# A nanobody against a bacterial peptidyl-prolyl cis-trans isomerase

Our target is a bacterial peptidyl-prolyl cis-trans isomerase: MTDSADQYSTLPSGIRYRDEVVGEGESPRPGQWVTVHYTGWLDDQGKPGRKFDSSRDRGDPFQFMIGMGQVISGWDIGVSTMKVGGRRILVLPPEHGYGARGAGGVIPPNATLIFDVELLGLG

Our starting nanobody, numbered sequentially like the target, is: EVQLVESGGGLVKPGGSLRLSCAASGFTFSNYNMAWFRQAPGKEREFVSAIFSDGGTEYADSVKGRFTISRDNAKNSLYLQMNSLRAEDTAVYYCAAARSGPINNDLPRGYDYWGQGTLVTVSS

This is the structural model for those sequences.
């Protein structure tokens, strides 16, 4: 198993990312609506563990206004440098996910989260 | 098209109880995370409790053990049972709804739809 830390870029925030596809379009600006497909997993020793959510399973892309705190900070930060058409793996430390509280009994306290995010469009 | 309508607010003495209701329409209720927020005069809107589409719950520390959130998906309704009420619980209480996603569940910005609020006053 490849150590995912060796294949990822690390931001000053501690968020790690790897672009599976670098998009050809524009990057989002703060306050702009973005449309994504995503899948989220709990971390399992650097690899995707239990899947806890996916817009692909619902068949319905997710939209949010970036940079406004509508989503966990790992997304506001980690999606902000993507380009439309891009697909990115994000590895979020708990402080940029759901922290010590977790979420709804699905995400335990202090969980590291892994997301596969595809940026489908802006505006 | 989306509507959230709160009811059940009123005047109550300290130590008393109230039950708030929120009737929802215009969206598939069972697919949404629901929450109660409150706003006291001169203060920012603050998180009270959330109940997720899968039934999981969260509570602000200040209400834990005293308040119980619940939902009835068949009736498109959200509830908040408030027991052991205190003066500091005085506020306008708001029903809020958000689609599933990696939202900030305890911040107002994470929620797409809001009711008009119902006033709860706790006074001697």
């Amino acid at each position: 198993m490849t150590d995912s830390a060796d294949q990822y870029s690390t931001l000053p925030s501690g968020i790690r990312y790897r672009d599976e596809v670098v998009g050809e379009g524009e990057s989002p600006r703060p306050g702009q609506w973005v449309t994504v497909h995503y899948t989220g997993w709990l971390d399992d020793q650097g690899k995707p563990g239990r899947k806890f959510d996916s817009s692909r399973d619902r068949g319905d892309p997710f939209q949010f206004m970036i940079g406004m705190g509508q989503v966990i900070s790992g997304w506001d930060i980690g999606v902000s440098t993507m380009k439309v058409g891009g697909r990115r793996i994000l590895v979020l430390p708990p402080e940029h996910g759901y922290g010590a509280r977790g979420a709804g009994g699905v995400i335990p306290p202090n969980a590291t989260l892994i997301f596969d995010v595809e940026l489908l469009g802006l505006g | 098209e989306v509507q959230l309508v709160e009811s059940g607010g009123g005047l109550v003495k300290p130590g008393g109880s109230l039950r708030l209701s929120c009737a929802a329409s215009g969206f598939t209720f069972s697919n949404y995370n629901m929450a109660w927020f409150r706003q006291a005069p001169g203060k920012e809107r603050e998180f009270v409790s959330a109940i997720f589409s899968d039934g999981g719950t969260e509570y602000a520390d200040s209400v834990k053990g005293r308040f119980t959130i619940s939902r009835d998906n068949a009736k498109n309704s959200l509830y908040l049972q408030m027991n052991s009420l205190r003066a500091e619980d005085t506020a306008v209480y708001y029903c809020a709804a958000a689609r599933s996603g990696p939202i900030n569940n305890d911040l107002p910005r994470g929620y797409d739809y809001w009711g008009q609020g119902t006033l709860v006053t706790v006074s001697s």

All structures and binding effects here are computed by a model, not measured.

## CDR3, CDR2 and the target's loops

We begin with R99N + S100G, in the binder's CDR3. R99 forms a salt bridge with target D60, while S100 grazes target Y38, R58 and F62. The mutant scores level with the start, which remains our baseline, the best design so far. Both new residues make only faint contact, and binder N31 settles against target R58. The salt bridge appears dispensable.

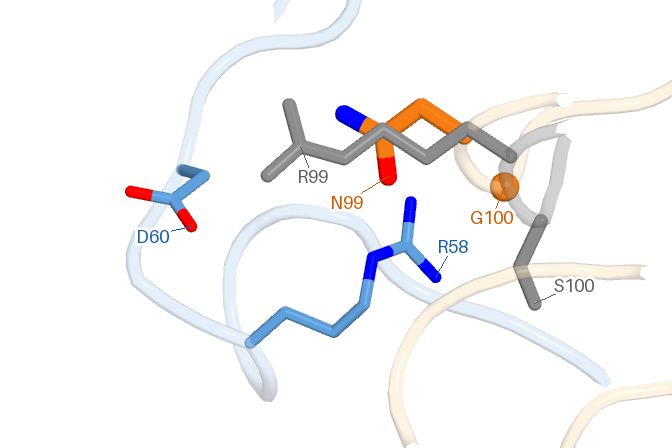
R99N + S100G beside target R58 and D60, with old side chains gray, new ones orange and target residues blue. Each close-up shows one of several predicted models, with close polar atoms joined by dashes; some don't hold up in repeat predictions, and the text doesn't count them.

Next comes F52Y + E58D + G110E. In CDR2, F52 rests on target A103 and G104, and E58 touches target R101 and hydrogen-bonds to the G104 backbone. In CDR3, G110 brushes target Q70. The combination is predicted to impair binding severely. It yields no reliable pose, so we cannot assign blame.

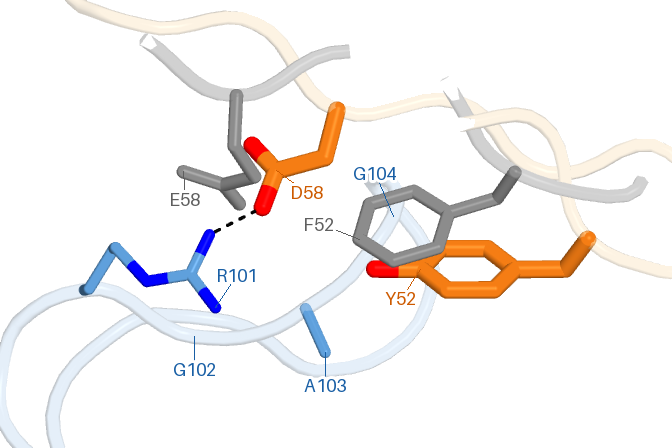
F52Y + E58D near target R101, G102, A103 and G104.

E58Y + G110N revisits two of those positions, the glutamate by target R101 and G104 and the glycine by target Q70. This mutant scores below the baseline. Y58 still touches R101 but loses the bond to G104. N110 meets Q70 and bonds to the target's G69 backbone, while binder N104 loses its backbone bond with Q70. Either loss could outweigh the gains.

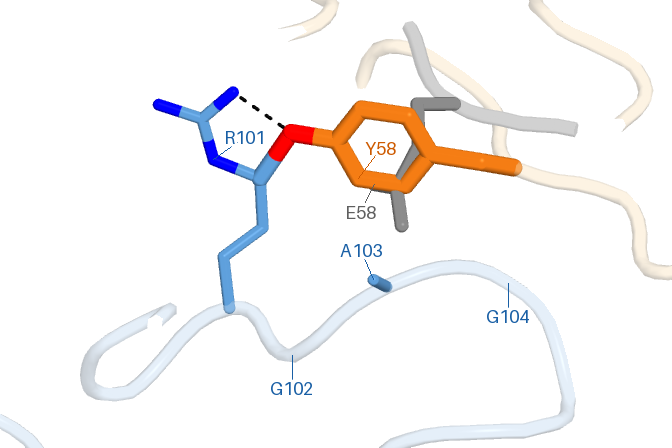
E58Y beside the target loop from R101 to G104.

Now take N105Y + R109M, both in CDR3. N105 only just reaches target Y98 and A103, and R109 lies against target G69. This is expected to be a much stronger binder, and it becomes the baseline. Y105 nestles against target Y98, R101 and A103 and hydrogen-bonds to the G102 backbone, while M109 meets target M68. The aromatic ring plausibly fills space that asparagine leaves open, though this mutant does not separate the edits.

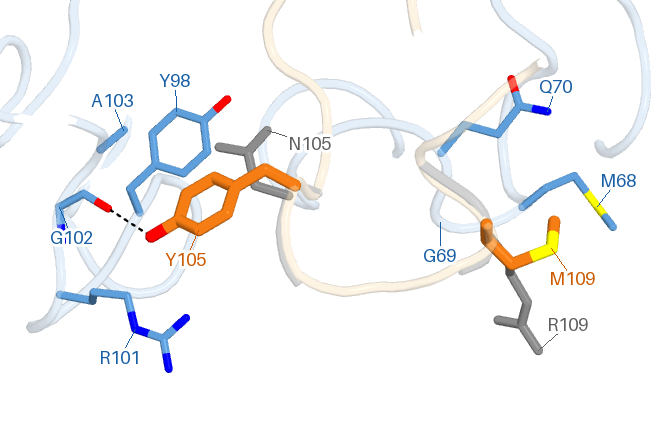
N105Y + R109M with target M68, G69, Y98, R101, G102 and A103.

T57V changes a CDR2 threonine that skims target G104. Predicted binding is essentially unchanged, so we keep T57. Valine makes the same marginal contact, suggesting that the hydroxyl contributes little.

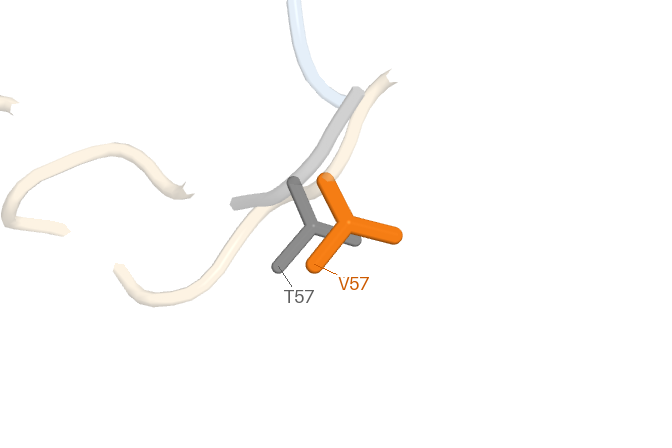
T57V, with no target residue near enough to draw.

## The aromatic pocket and its rim

Consider F52M + Y59V + P102A. Binder F52 covers target A103 and G104, and Y59 lightly touches target R101. P102 sits in a pocket of target Y38, F62, I72, W75 and F115, with a backbone hydrogen bond to I72. The mutant scores far below the baseline and has no dependable pose. Alanine may underfill the pocket, but the CDR2 edits could also be responsible.

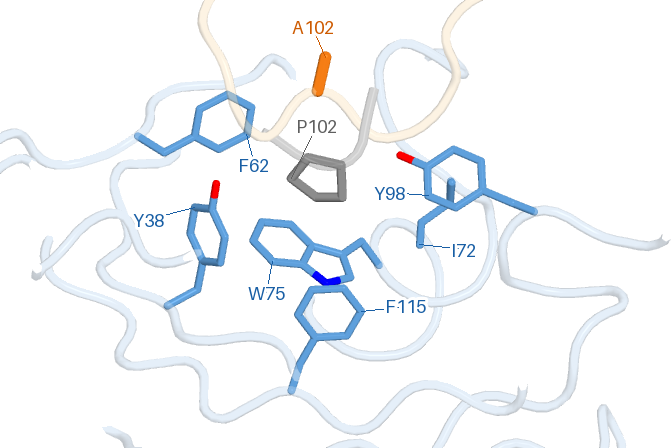
P102A laid onto the earlier pose, among target Y38, F62, I72, W75 and F115.

What about P102M alone, replacing the proline in that same pocket? It is predicted to impair binding. Methionine keeps the I72 bond and reaches the target's own F52 and D53, but leaves F62, and binder S100 loses a backbone bond to target R58. A compact, rigid ring probably suits this site better than a flexible chain, which is reasonable for an enzyme that acts on proline.

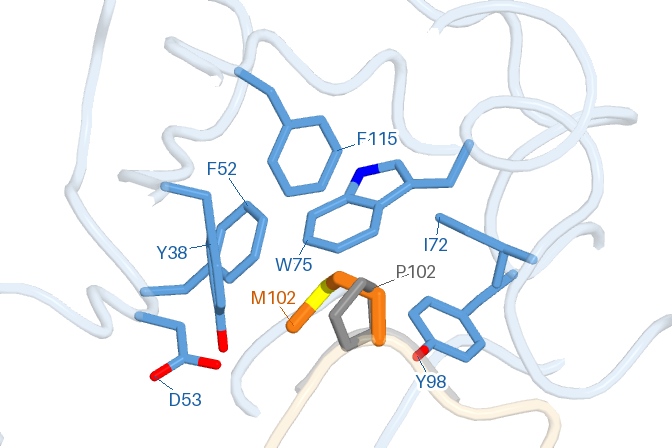
P102M among target Y38, F52, D53, I72, W75 and F115.

On the rim we have N104V + M109R. N104 hydrogen-bonds to the backbone of target G69, Q70 and V71, and M109 leans on target M68. The pair scores about even with the baseline and is not kept. V104 retains the main-chain bond to Q70 and fits against Q70 and V71, while R109 bonds to the M68 and G69 backbone. These contacts may offset the lost amide bonds.

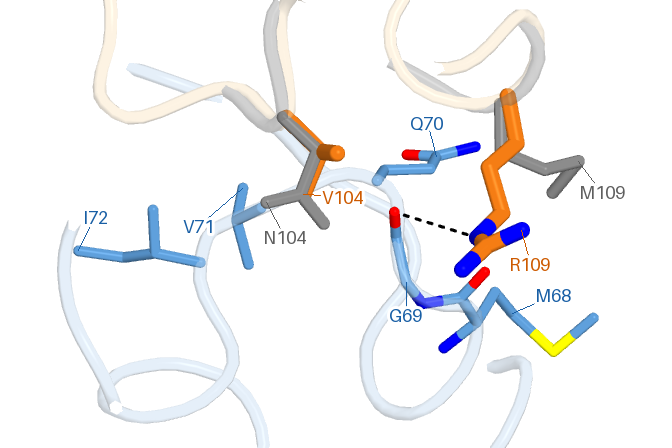
N104V + M109R along the target loop from M68 to I72.

R99Q replaces an arginine that, in the current baseline, lies along target Q63 and bonds to its backbone. The edit is predicted to improve binding, and we carry it forward. Q99 bonds to the backbone of target P61 and rests on F62, and binder D112 gains a hydrogen bond to target Q70. Glutamine seems long enough to reach backbone that the earlier asparagine misses.

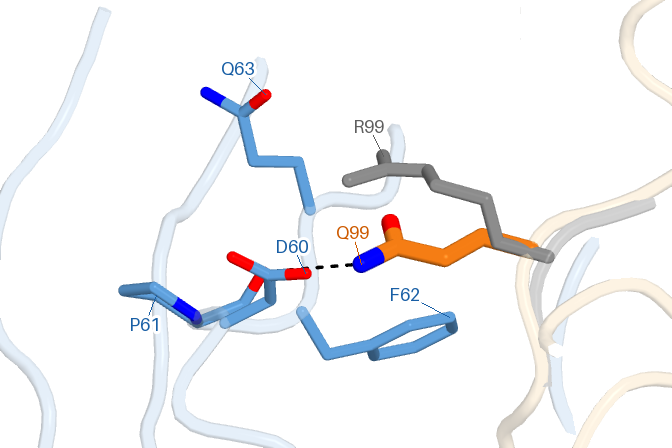
R99Q beside target D60, P61, F62 and Q63.

In T57I + N104D, we change the threonine near target G104 and the asparagine that holds the target backbone from G69 to V71. We expect a far weaker binder from this pair. I57 remains peripheral, D104 keeps only the main-chain bond to Q70, and binder Q99 and D112 lose their bonds to target P61 and Q70. Aspartate is the likelier cause, since its charged side chain cannot donate hydrogen bonds to backbone carbonyls.

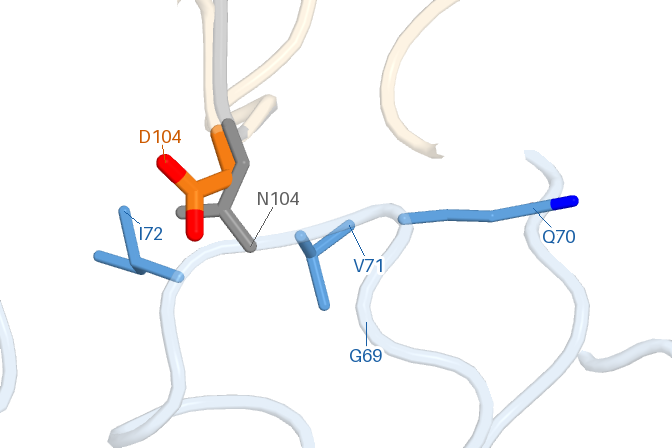
N104D with target G69, Q70, V71 and I72.

T57N + G110T alters two residues in glancing contact with target G104 and Q70, respectively. It scores below the baseline. N57 stays at the margin, while T110 presses against Q70 and binder D112 loses its bond there. Despite contacts gained elsewhere, a side chain at 110 may crowd Q70.

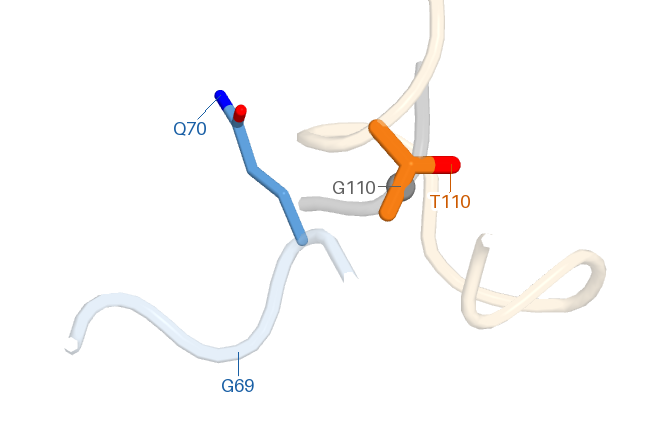
G110T next to target G69 and Q70.

Then there is F52S + S100Q + P102W. Binder F52 lies over target A103 and G104, the S100 backbone bonds to target R58, and P102 occupies the pocket. These edits are predicted to impair binding greatly, and no trustworthy pose emerges. Tryptophan may be too bulky for the pocket, although losing the CDR2 ring could matter too.

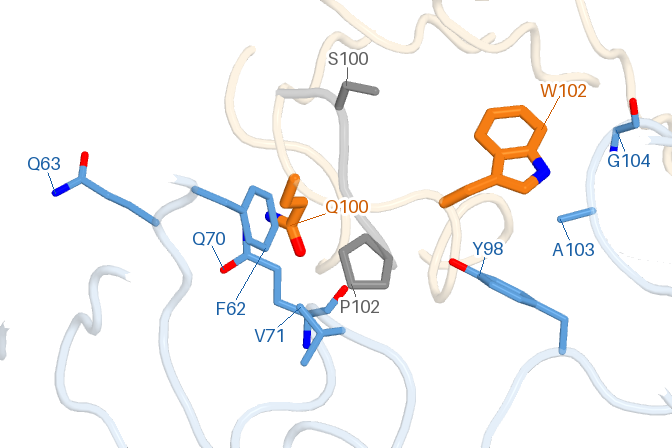
S100Q + P102W laid onto the earlier pose, near target F62, Q63, Q70, V71 and Y98.

## Around target R58, G69 and Y98

S100A removes the hydroxyl from the serine whose backbone bonds to target R58. Predicted binding holds steady, and the baseline stays. Alanine keeps that bond, which needs no hydroxyl, and adds close contact with R58 to little apparent effect.

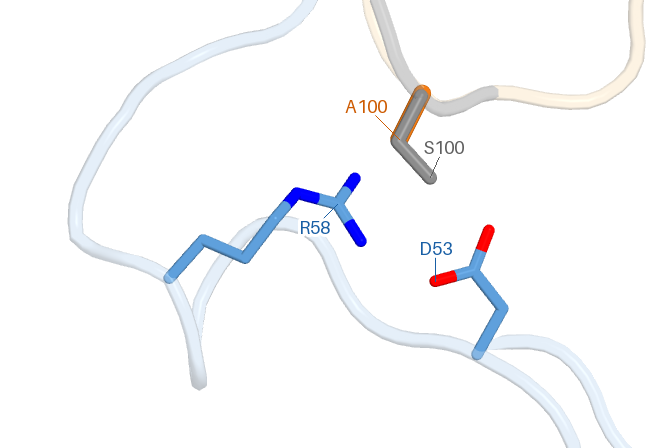
S100A beside target D53 and R58.

M109R swaps the methionine on target M68 back to arginine. It scores on a par with the baseline, so M109 stays. Arginine lies against target G69 instead. Because the two seem interchangeable, the large gain from N105Y + R109M probably comes from the tyrosine.

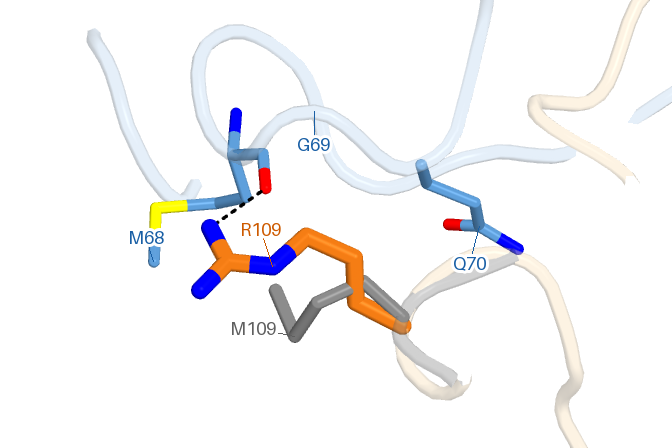
M109R with target M68, G69 and Q70.

N33H + S100A + M109R combines those edits, at the target R58 and M68 contacts, with one at a CDR1 asparagine that has no stable contact. This mutant scores above the baseline and replaces it. A100 and R109 behave as they do singly, H33 makes no lasting contact, and binder N31 gains a hydrogen bond to target D60. Histidine may reposition CDR1, alone or with help from the other edits, but its own contacts do not explain the gain.

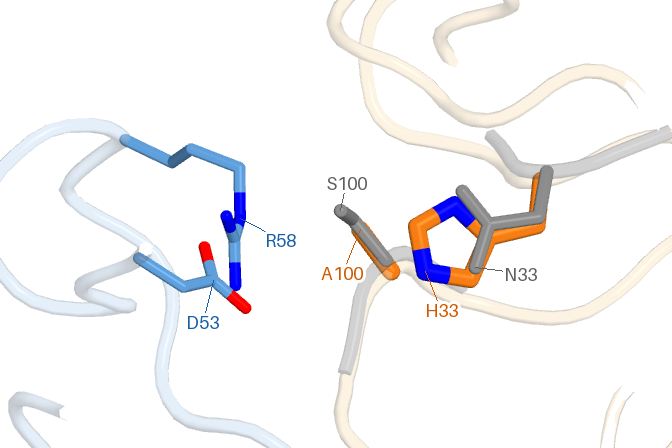
N33H + S100A with target D53 and R58.

Now consider A100P + N104Q + Y105D. A100 engages target R58, and N104 holds the target backbone from G69 to V71. Y105 covers target Y98 and A103 and bonds to G102. The result is expected to be a much weaker binder. P100 and Q104 preserve much of the earlier contact, but D105 trades the tyrosine's contacts for a salt bridge with target R101, and binder N31 lets go of target R58 and D60. Losing the ring is a plausible cause, though it is not isolated.

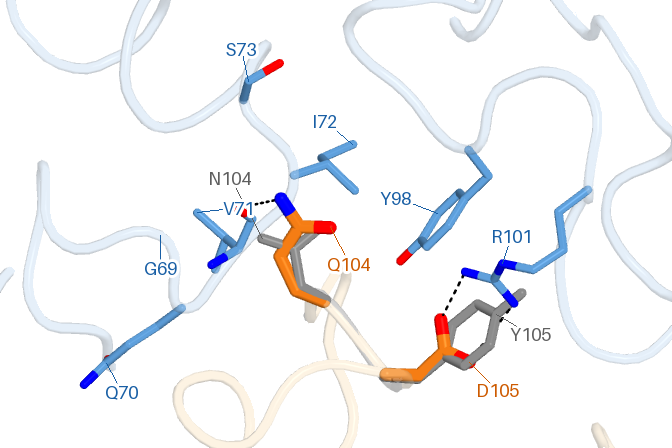
N104Q + Y105D near target Q70, V71, I72, Y98 and R101.

## The whole interface

The best design carries N33H + R99Q + S100A + N105Y and scores far above the start, with a confidently predicted interface: EVQLVESGGGLVKPGGSLRLSCAASGFTFSNYHMAWFRQAPGKEREFVSAIFSDGGTEYADSVKGRFTISRDNAKNSLYLQMNSLRAEDTAVYYCAAAQAGPINYDLPRGYDYWGQGTLVTVSS

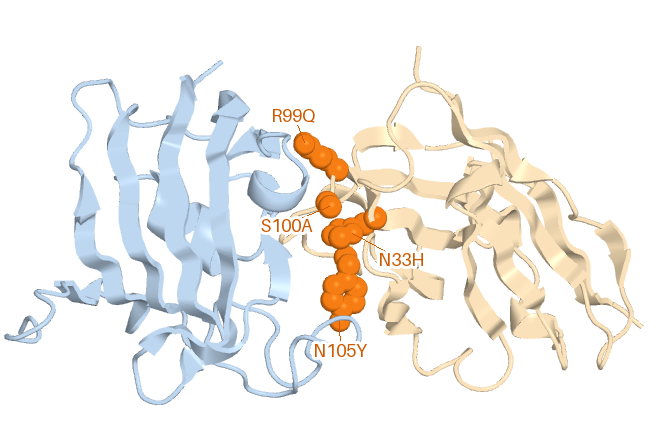
The final complex, with the target pale blue, the binder pale orange and side chains that differ from the start as orange spheres.

So what does this target want? The predictions favor a CDR3 that places proline at 102 in the aromatic pocket and tyrosine at 105 against target Y98 and A103. They also favor neutral amides facing target backbone, Q99 by P61 and Q63 and N104 by G69 and V71, although valine at 104 is tolerated alongside R109.

Around that core, binder F52 and E58 hold target A103 and G104, binder D106 pairs with target R101, and binder N31 and D112 bond to target D60 and Q70. Position 100 accepts serine or alanine and 109 accepts methionine or arginine, with H33 favored in the company of A100 and R109.

The predictions argue most directly against replacing P102. With less certainty, because those edits come in groups, they also discourage aspartate at 104 or 105, any side chain at 110, and changes to binder F52 or E58.